A nanobody against a Naegleria PhnB-like protein

A methionine lay on one strand of the target, a PhnB-like domain-containing protein from Naegleria, offering a flexible, greasy surface to a nanobody. A leucine and a histidine sat nearby, with charged residues on the neighbouring loops and helices. Every structure and binding effect described here was a computational prediction, not a measurement.

Target: MSQLALHPYLFFPGNCHEAMNYYQSILGGKLQILKADEEAEKRCPSMKGKVMHSCLQLDSGNVLQGSDDPNNSQVTHSGFSLSITAKSVEEGEKLFQALSNDGKVTMAFGKTSFSAGFGTCKDKYGVGWMVYVCTGNQSVSTTQ

Starting nanobody: EVQLVESGGGLVQAGGSLRLSCVASGIGANLFVMAWYRQPPGNERDWVATIAPAWTVYADSVKGRFTVSRDNAKNTLYLQMNSLEPEDTATYYCWDYMNKIWGQGTLVTVSS

A model of the two together, with the target as the first chain:
Amino acid sequence: MSQLALHPYLFFPGNCHEAMNYYQSILGGKLQILKADEEAEKRCPSMKGKVMHSCLQLDSGNVLQGSDDPNNSQVTHSGFSLSITAKSVEEGEKLFQALSNDGKVTMAFGKTSFSAGFGTCKDKYGVGWMVYVCTGNQSVSTTQ
Amino acid sequence: EVQLVESGGGLVQAGGSLRLSCVASGIGANLFVMAWYRQPPGNERDWVATIAPAWTVYADSVKGRFTVSRDNAKNTLYLQMNSLEPEDTATYYCWDYMNKIWGQGTLVTVSS
Repeated sequence: MSQLALHPYLFFPGNCHEAMNYYQSILGGKLQILKADEEAEKRCPSMKGKVMHSCLQLDSGNVLQGSDDPNNSQVTHSGFSLSITAKSVEEGEKLFQALSNDGKVTMAFGKTSFSAGFGTCKDKYGVGWMVYVCTGNQSVSTTQ
Repeated sequence: EVQLVESGGGLVQAGGSLRLSCVASGIGANLFVMAWYRQPPGNERDWVATIAPAWTVYADSVKGRFTVSRDNAKNTLYLQMNSLEPEDTATYYCWDYMNKIWGQGTLVTVSS
């Protein structure tokens, strides 16, 4: 029985190259980008500068993929968020600040009943994120 | 090693139809981001269409007449060619962007 893999695949209206480089700068990992070839661009101007496929493989083995959609200029990232688990509050703060930069904070990063650090945002590309600090067996915290 | 084999080419009258197949085989074979290209006699290869996971785009010269599809269960990429014109005469190749490999080609001849 083969092991299933599940990866998010994001679509962008033409800025996939910029977005995926941005995510690599924040998350690290190995980024591969496949752009439209020159012959396709000659015959189809809407392919110019478009990313046909990209793959960001994190050191953890998790994968984030994406491409531009040359047929759709109206891309909305709704109904989901990408969740990142940080190992410390310091790491979580850095990730959250970077992801929310030039975007919108939807829940400020801070301590909650279930995490030493949690926050949610929309990044500058409209993609939703949760940054969650997991420091081992701590599942609920009651502050006294 | 991935291999691509095209088939379905042949001689057809103008206005006719043909369906080309491209079967991918070997370890690592997939149909993730693929293209059809064609090389008219005495000319350079020319892009026909690209198919990606969620979209397909066509060269203006074939839009509305050609359709790319795939059958992942058979690991096969298709090119349905309708309303063929003599200008469509070429050797047709499939291209795998991920593995960077060409098929051997299949000749389509459209008679006037």

Numbering ran sequentially along each chain, without an antibody scheme. At the start, the nanobody's V33, W55 and Y97 all rested on that methionine, the target's M52. Each mutant was a set of nanobody edits made on the baseline, the best design so far.

Against the baseline, F32N+V57S was predicted to make a poorer binder. F32 in CDR1 had leaned on the target's H53, and V57 in CDR2 on its M47. With both made polar, no reliable pose emerged. Lost hydrophobic contact was a plausible cause, though neither edit could be blamed separately.

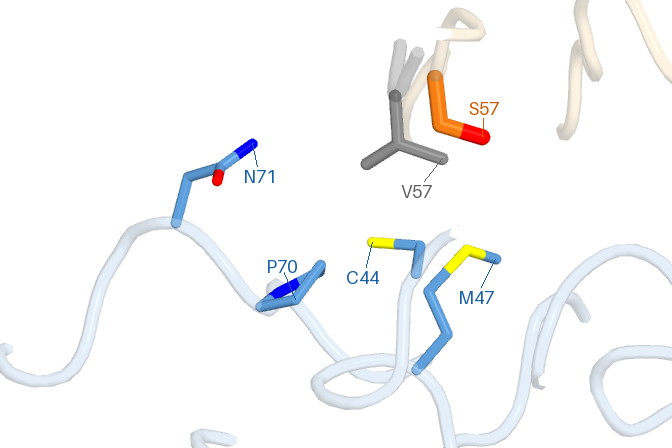
V57S near target C44, M47, P70 and N71, with the old side chain gray, the new one orange and target residues blue. These views use one predicted model apiece and draw its polar contacts as dashes; the text goes by what most predictions agree on, which may be fewer bonds.

On a quick pass, M98I looked binding-neutral in the prediction. The CDR3 methionine had covered the target's L34 and H53, while the shorter, branched isoleucine kept only H53. The L34 contact seemed dispensable here, and the baseline stayed.

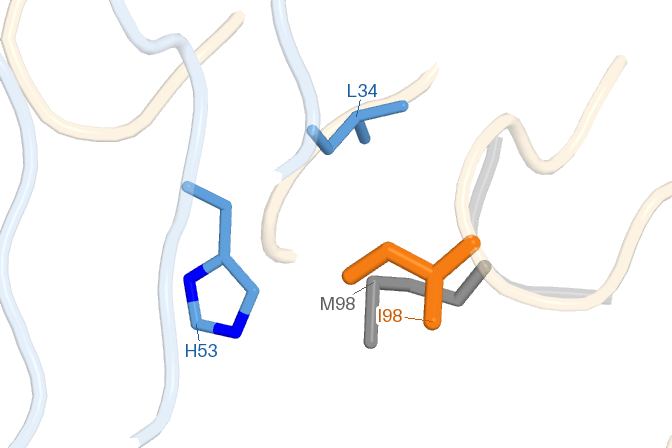
M98I beside target L34 and H53.

V33H+A52D+Y97H likely disfavored complex formation, by a large predicted margin. V33 had nestled against the target's L34, M52 and H53, Y97 against L34 and M52, and A52 in CDR2 had grazed M52. The mutant could not be placed with confidence, perhaps because so much polarity arrived on a greasy patch at once.

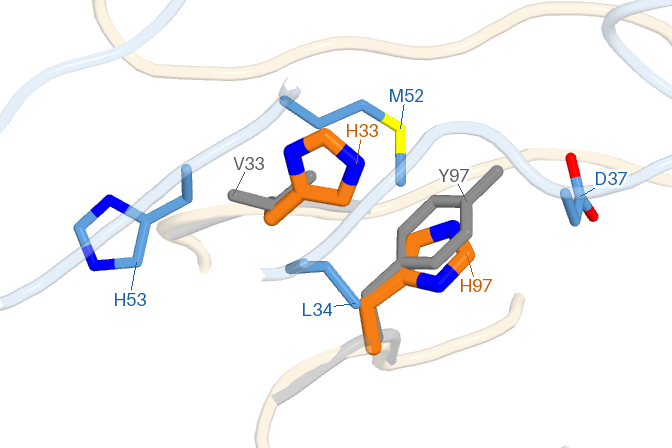
V33H and Y97H laid onto the earlier design's pose, with target L34, D37, M52 and H53.

Next came A54Y, which was not predicted to change binding. The tyrosine in CDR2 met the target's F11, as alanine had, while the nanobody's P53 lost contact with target Y9. The ring reached no new partner and was not kept.

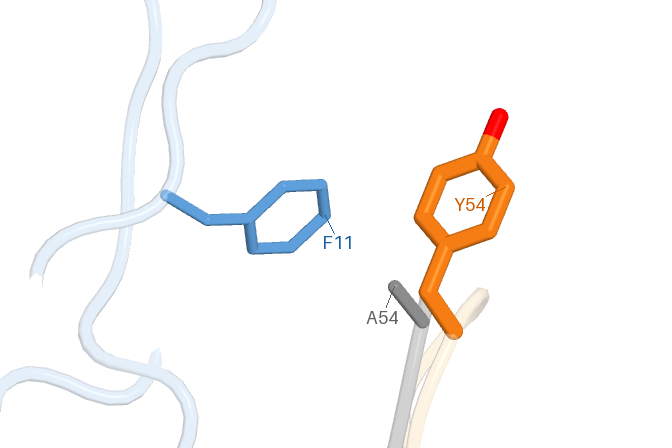
A54Y beside target F11.

For Y97H alone, the computed verdict was a gain. Tyrosine had pressed on the target's L34 and M52, whereas histidine only brushed those and D37. Elsewhere, nanobody Y37 gained a hydrogen bond to target E39, P53 reached F11 and W55 reached C44, although D46 lost its salt bridge to R43. The benefit may have come from this resettling. Y97H entered the baseline.

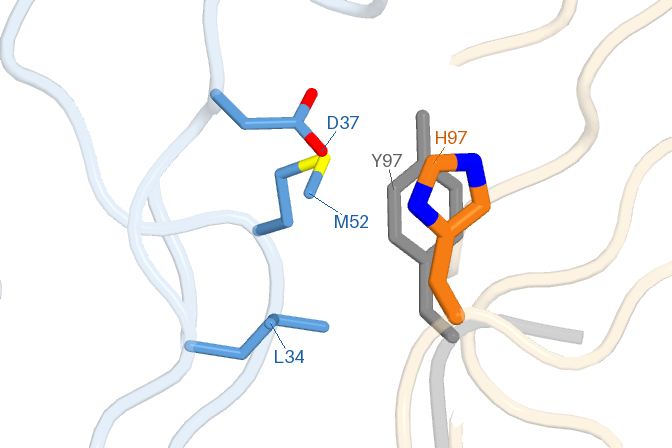
Y97H with target L34, D37 and M52.

When V33L+K100E was introduced, predicted binding was greatly weakened. V33 had sat on the target's L34 and M52, and K100 in CDR3 had lightly touched its D37. No dependable pose remained. Leucine might have crowded the valine's space, or glutamate might have repelled the aspartate.

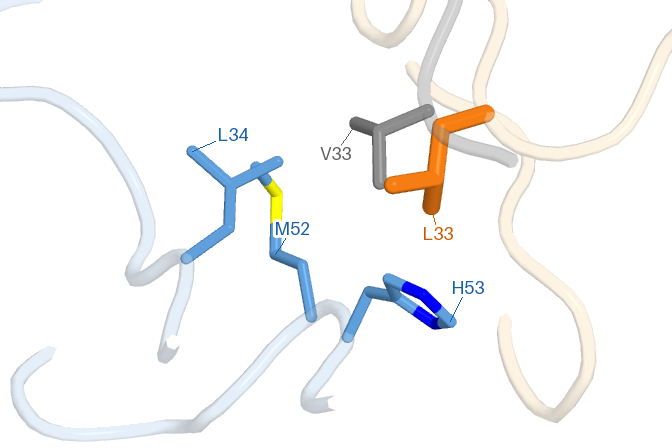
V33L with target L34, M52 and H53.

Compared with the baseline, F32I+V33E was predicted to make a far poorer binder. F32 had been lying against the target's Y9 and H53, and V33 against L34 and M52, but the mutant found no convincing position. A carboxylate is costly to bury against leucine and methionine, which made V33E a suspect without clearing F32I.

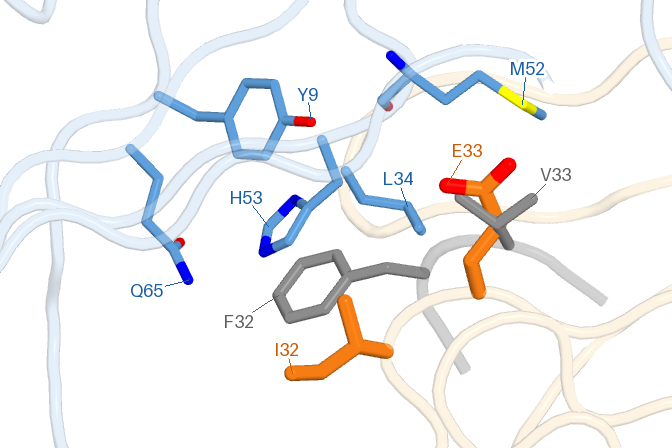
F32I and V33E with target Y9, L34, M52, H53 and Q65.

At first look, V33P+P53N seemed to hurt predicted binding badly. Proline still touched the target's L34 and M52, and asparagine still touched Y9 and F11. Nanobody F32 came away from Y9 and H53, while Y37 switched its hydrogen bond from target E39 to D37, D46 recovered its salt bridge and W47 met A40. These contacts hardly explained so large a loss, though moving prolines may have strained the loops.

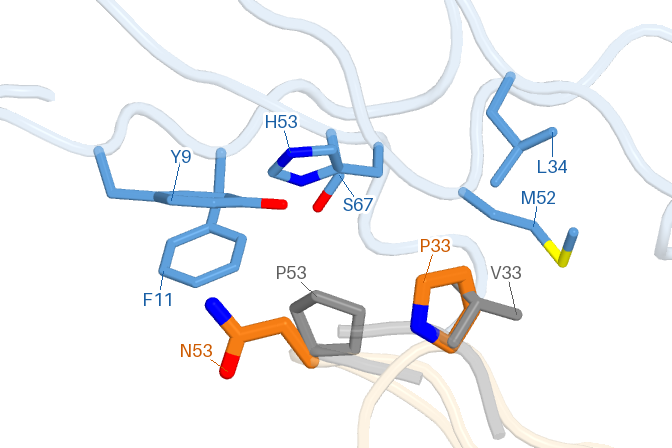
P53N and V33P with target Y9, F11, L34, M52, H53 and S67.

A54G+Y58N likely favored complex formation, according to the prediction. A54 had contacted the target's F11 and D69, whereas glycine just skimmed F11. Y58 in CDR2 had lacked a steady partner, and asparagine grazed target C44. The pose shifted: nanobody V33 regained H53, Y37 bonded to D37 in place of E39, and D46 paired with R43 again, while P53 left F11 and W55 left C44. Glycine's backbone freedom may have allowed the move, but the edits were not separated. Both joined the baseline.

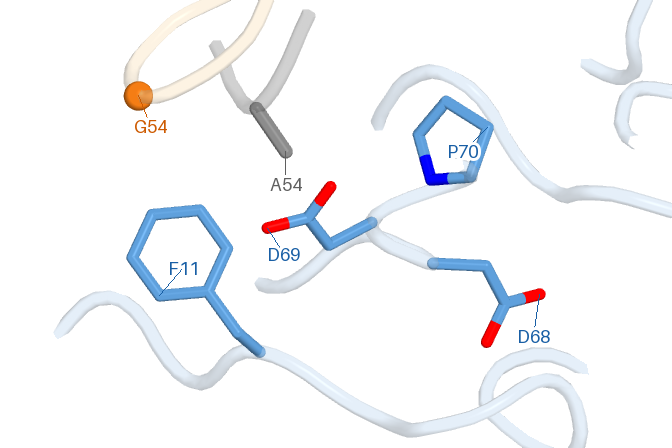
A54G with target F11, D68, D69 and P70.

Then came V33M+K100M, which was predicted to hurt binding severely. V33 had been tucked against the target's L34, M52 and H53, with K100 at the fringe of L34. No trustworthy pose was found. Every mutant replacing V33 had fared very badly, suggesting a need for valine's compact shape, although each carried another edit too.

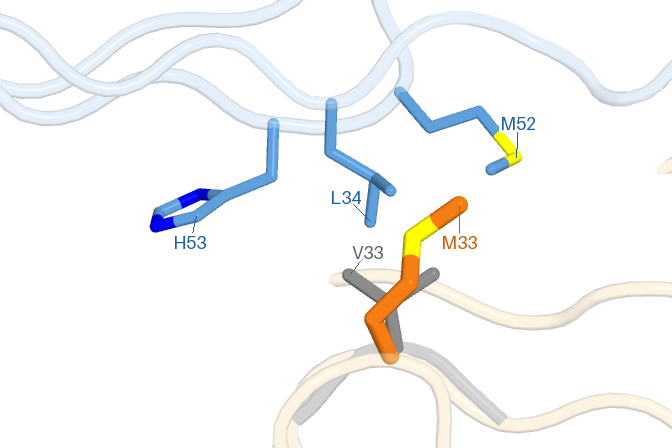
V33M laid onto the earlier design's pose, with target L34, M52 and H53.

The computed verdict on T50V was neutral. The CDR2 threonine had brushed the target's M52, and valine brushed both M47 and M52, while nanobody V57 picked up C44. Swapping a hydroxyl for a methyl suited the methionines chemically, but the contact was apparently too light to matter. The baseline stayed.

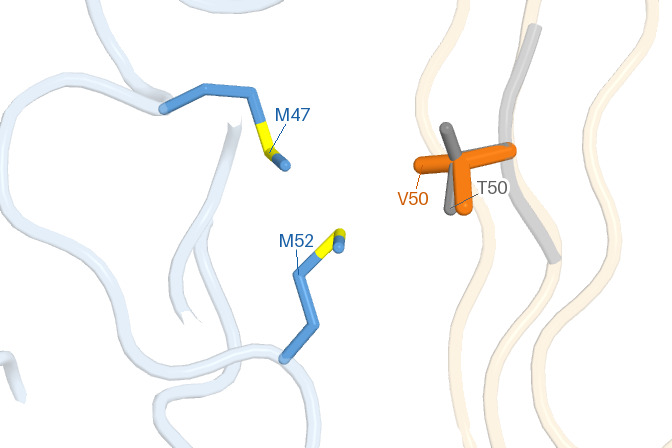
T50V beside target M47 and M52.

When F32L+T50V+V57A was introduced, predicted binding improved. Leucine kept the phenylalanine's contact with target H53, and V50 again skimmed M47 and M52. Alanine held on to M47 but gave up valine's contact with P70, and nanobody A59 now settled on target R43. Smaller nonpolar side chains may have allowed a closer fit. Since T50V alone had been neutral, the gain probably needed at least one of the others. All three were carried forward.

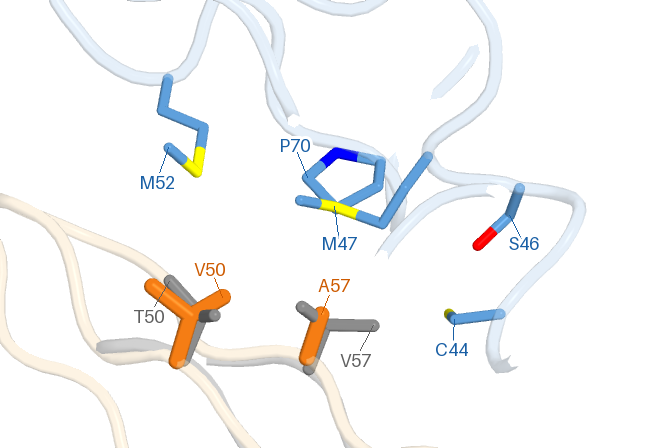
V57A and T50V with target C44, S46, M47, M52 and P70.

Against this baseline, N58Y+H97Y was predicted to make a better binder. Position 58 only grazed the target's R43 and C44 with either side chain. H97 had by now been resting on L34 and M52, and tyrosine kept those while also packing against D37 and hydrogen bonding to it. That bond was a plausible source of the gain, though it was not isolated. Histidine had won earlier, so the preference apparently depended on the surrounding design. Both restored tyrosines stayed in the baseline.

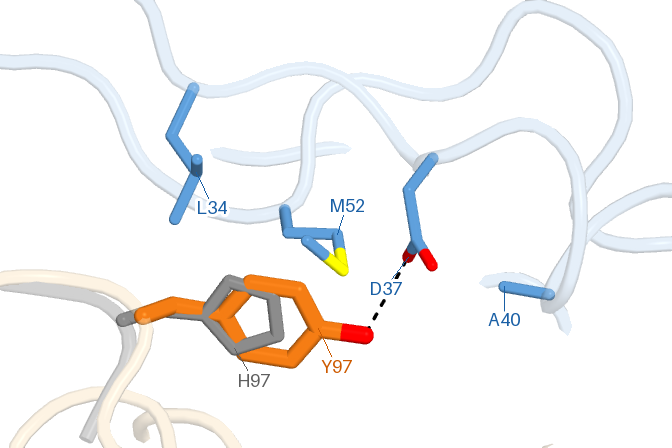
H97Y with target L34, D37, A40 and M52.

A quick pass on L32F+W55F+Y97F suggested great harm to predicted binding. L32 had touched the target's H53. W55 in CDR2 had spanned F11, M47, M52, D69 and P70 and hydrogen bonded to S67, while Y97 had bonded to D37. The mutant had no credible pose. Phenylalanine lacks both the indole NH and the tyrosine hydroxyl, so losing those bonds, along with tryptophan's breadth, was a reasonable explanation.

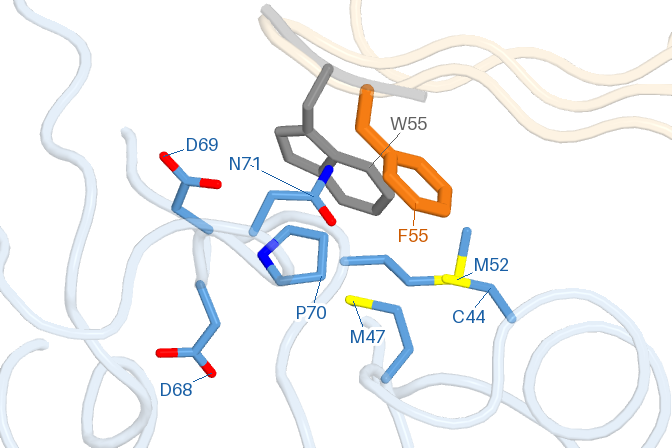
W55F with target C44, M47, M52, D68, D69, P70 and N71.

P53S+A57V likely disfavored the modelled complex. Serine kept proline's contact with target Y9. Valine reached C44 and P70 as well as alanine's partner M47, yet nanobody A59 lost R43. The extra bulk may have propped this stretch away from the helix, though serine could also have contributed.

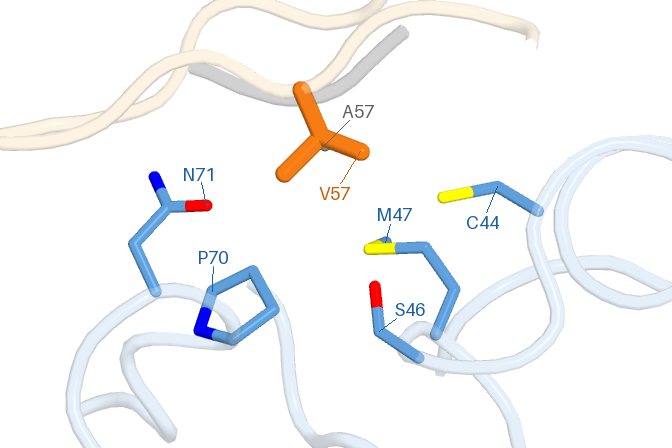
A57V with target C44, S46, M47, P70 and N71.

G54A came next, and it was predicted to hurt binding sharply. Alanine pressed on the target's F11 and D69, which glycine had only skimmed. Nanobody W47 and V50 gained packing on M47, and A52 on M52, but W47 left E39, and W55 lost both F11 and its bond to S67. In this pose, a methyl group seemed enough to unseat the tryptophan. Alanine and tyrosine had been interchangeable in the starting design, so glycine's backbone freedom may have mattered more than size alone.

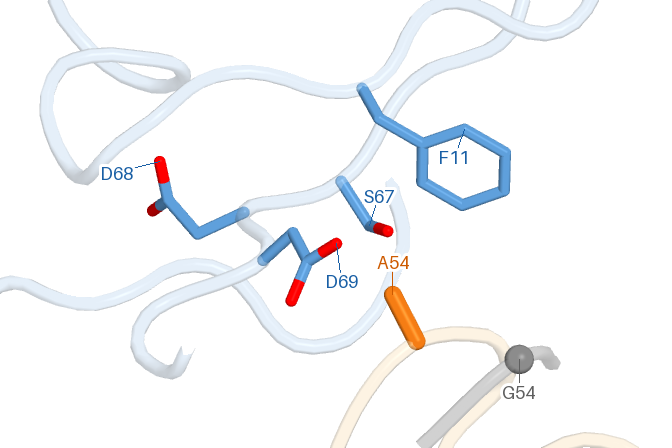
G54A with target F11, S67, D68 and D69.

For P53A, the computed verdict was neutral. Alanine lay against the target's Y9 just as proline had, suggesting that a small nonpolar side chain sufficed without the ring. The baseline kept its proline.

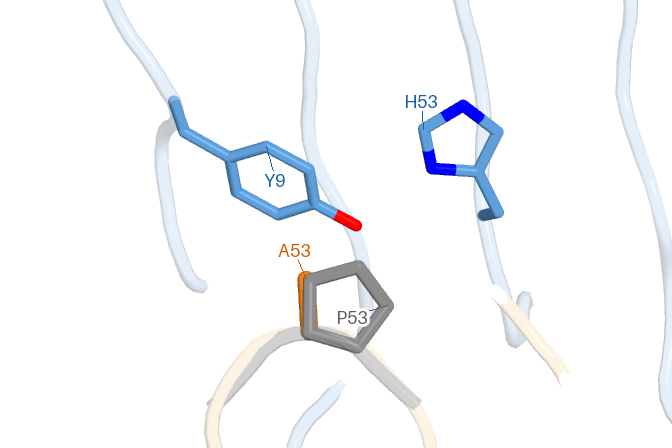
P53A with target Y9 and H53.

The best design overall was the baseline reached with N58Y+H97Y, which differed from the start by F32L+T50V+A54G+V57A. It was predicted to bind far better than the starting nanobody, with a confidently modelled interface.

Final nanobody: EVQLVESGGGLVQAGGSLRLSCVASGIGANLLVMAWYRQPPGNERDWVAVIAPGWTAYADSVKGRFTVSRDNAKNTLYLQMNSLEPEDTATYYCWDYMNKIWGQGTLVTVSS

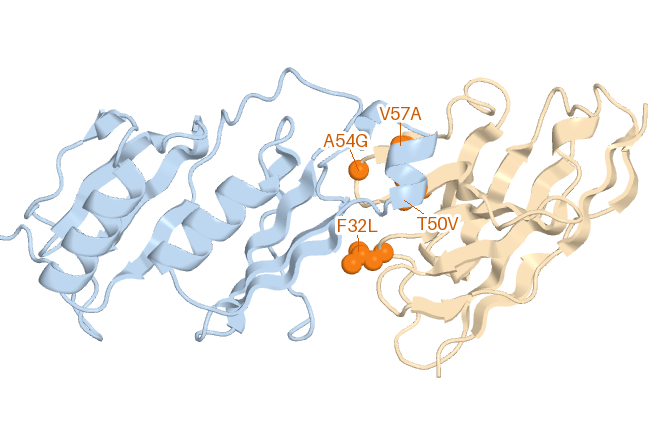
The whole final complex, with the target pale blue, the binder pale orange and side chains that differ from the start as orange spheres.

The predictions favored a binder that covered the target's L34, M52 and H53 with a compact valine at 33, flanked by nonpolar residues at 32 and 98. In the final setting they favored tyrosine at 97, reaching target D37, and tryptophan at 55, spreading from F11 across M47 and M52 and bonding to S67. Glycine at 54 was the preference best supported by a single edit. Alanine suited 57, and either proline or alanine suited 53. The framework also carried the modelled interface: Y37 bonded to target D37, W47 lay along the helix from E39 to C44, and D46 and the backbone of D60 held R43.

The predictions argued against adding a side chain at 54 in the final pose. Less directly, since those edits came in groups, they argued against replacing V33, enlarging 57, crowding polar groups onto the target's methionines, or stripping the hydrogen-bond donors from 55 and 97.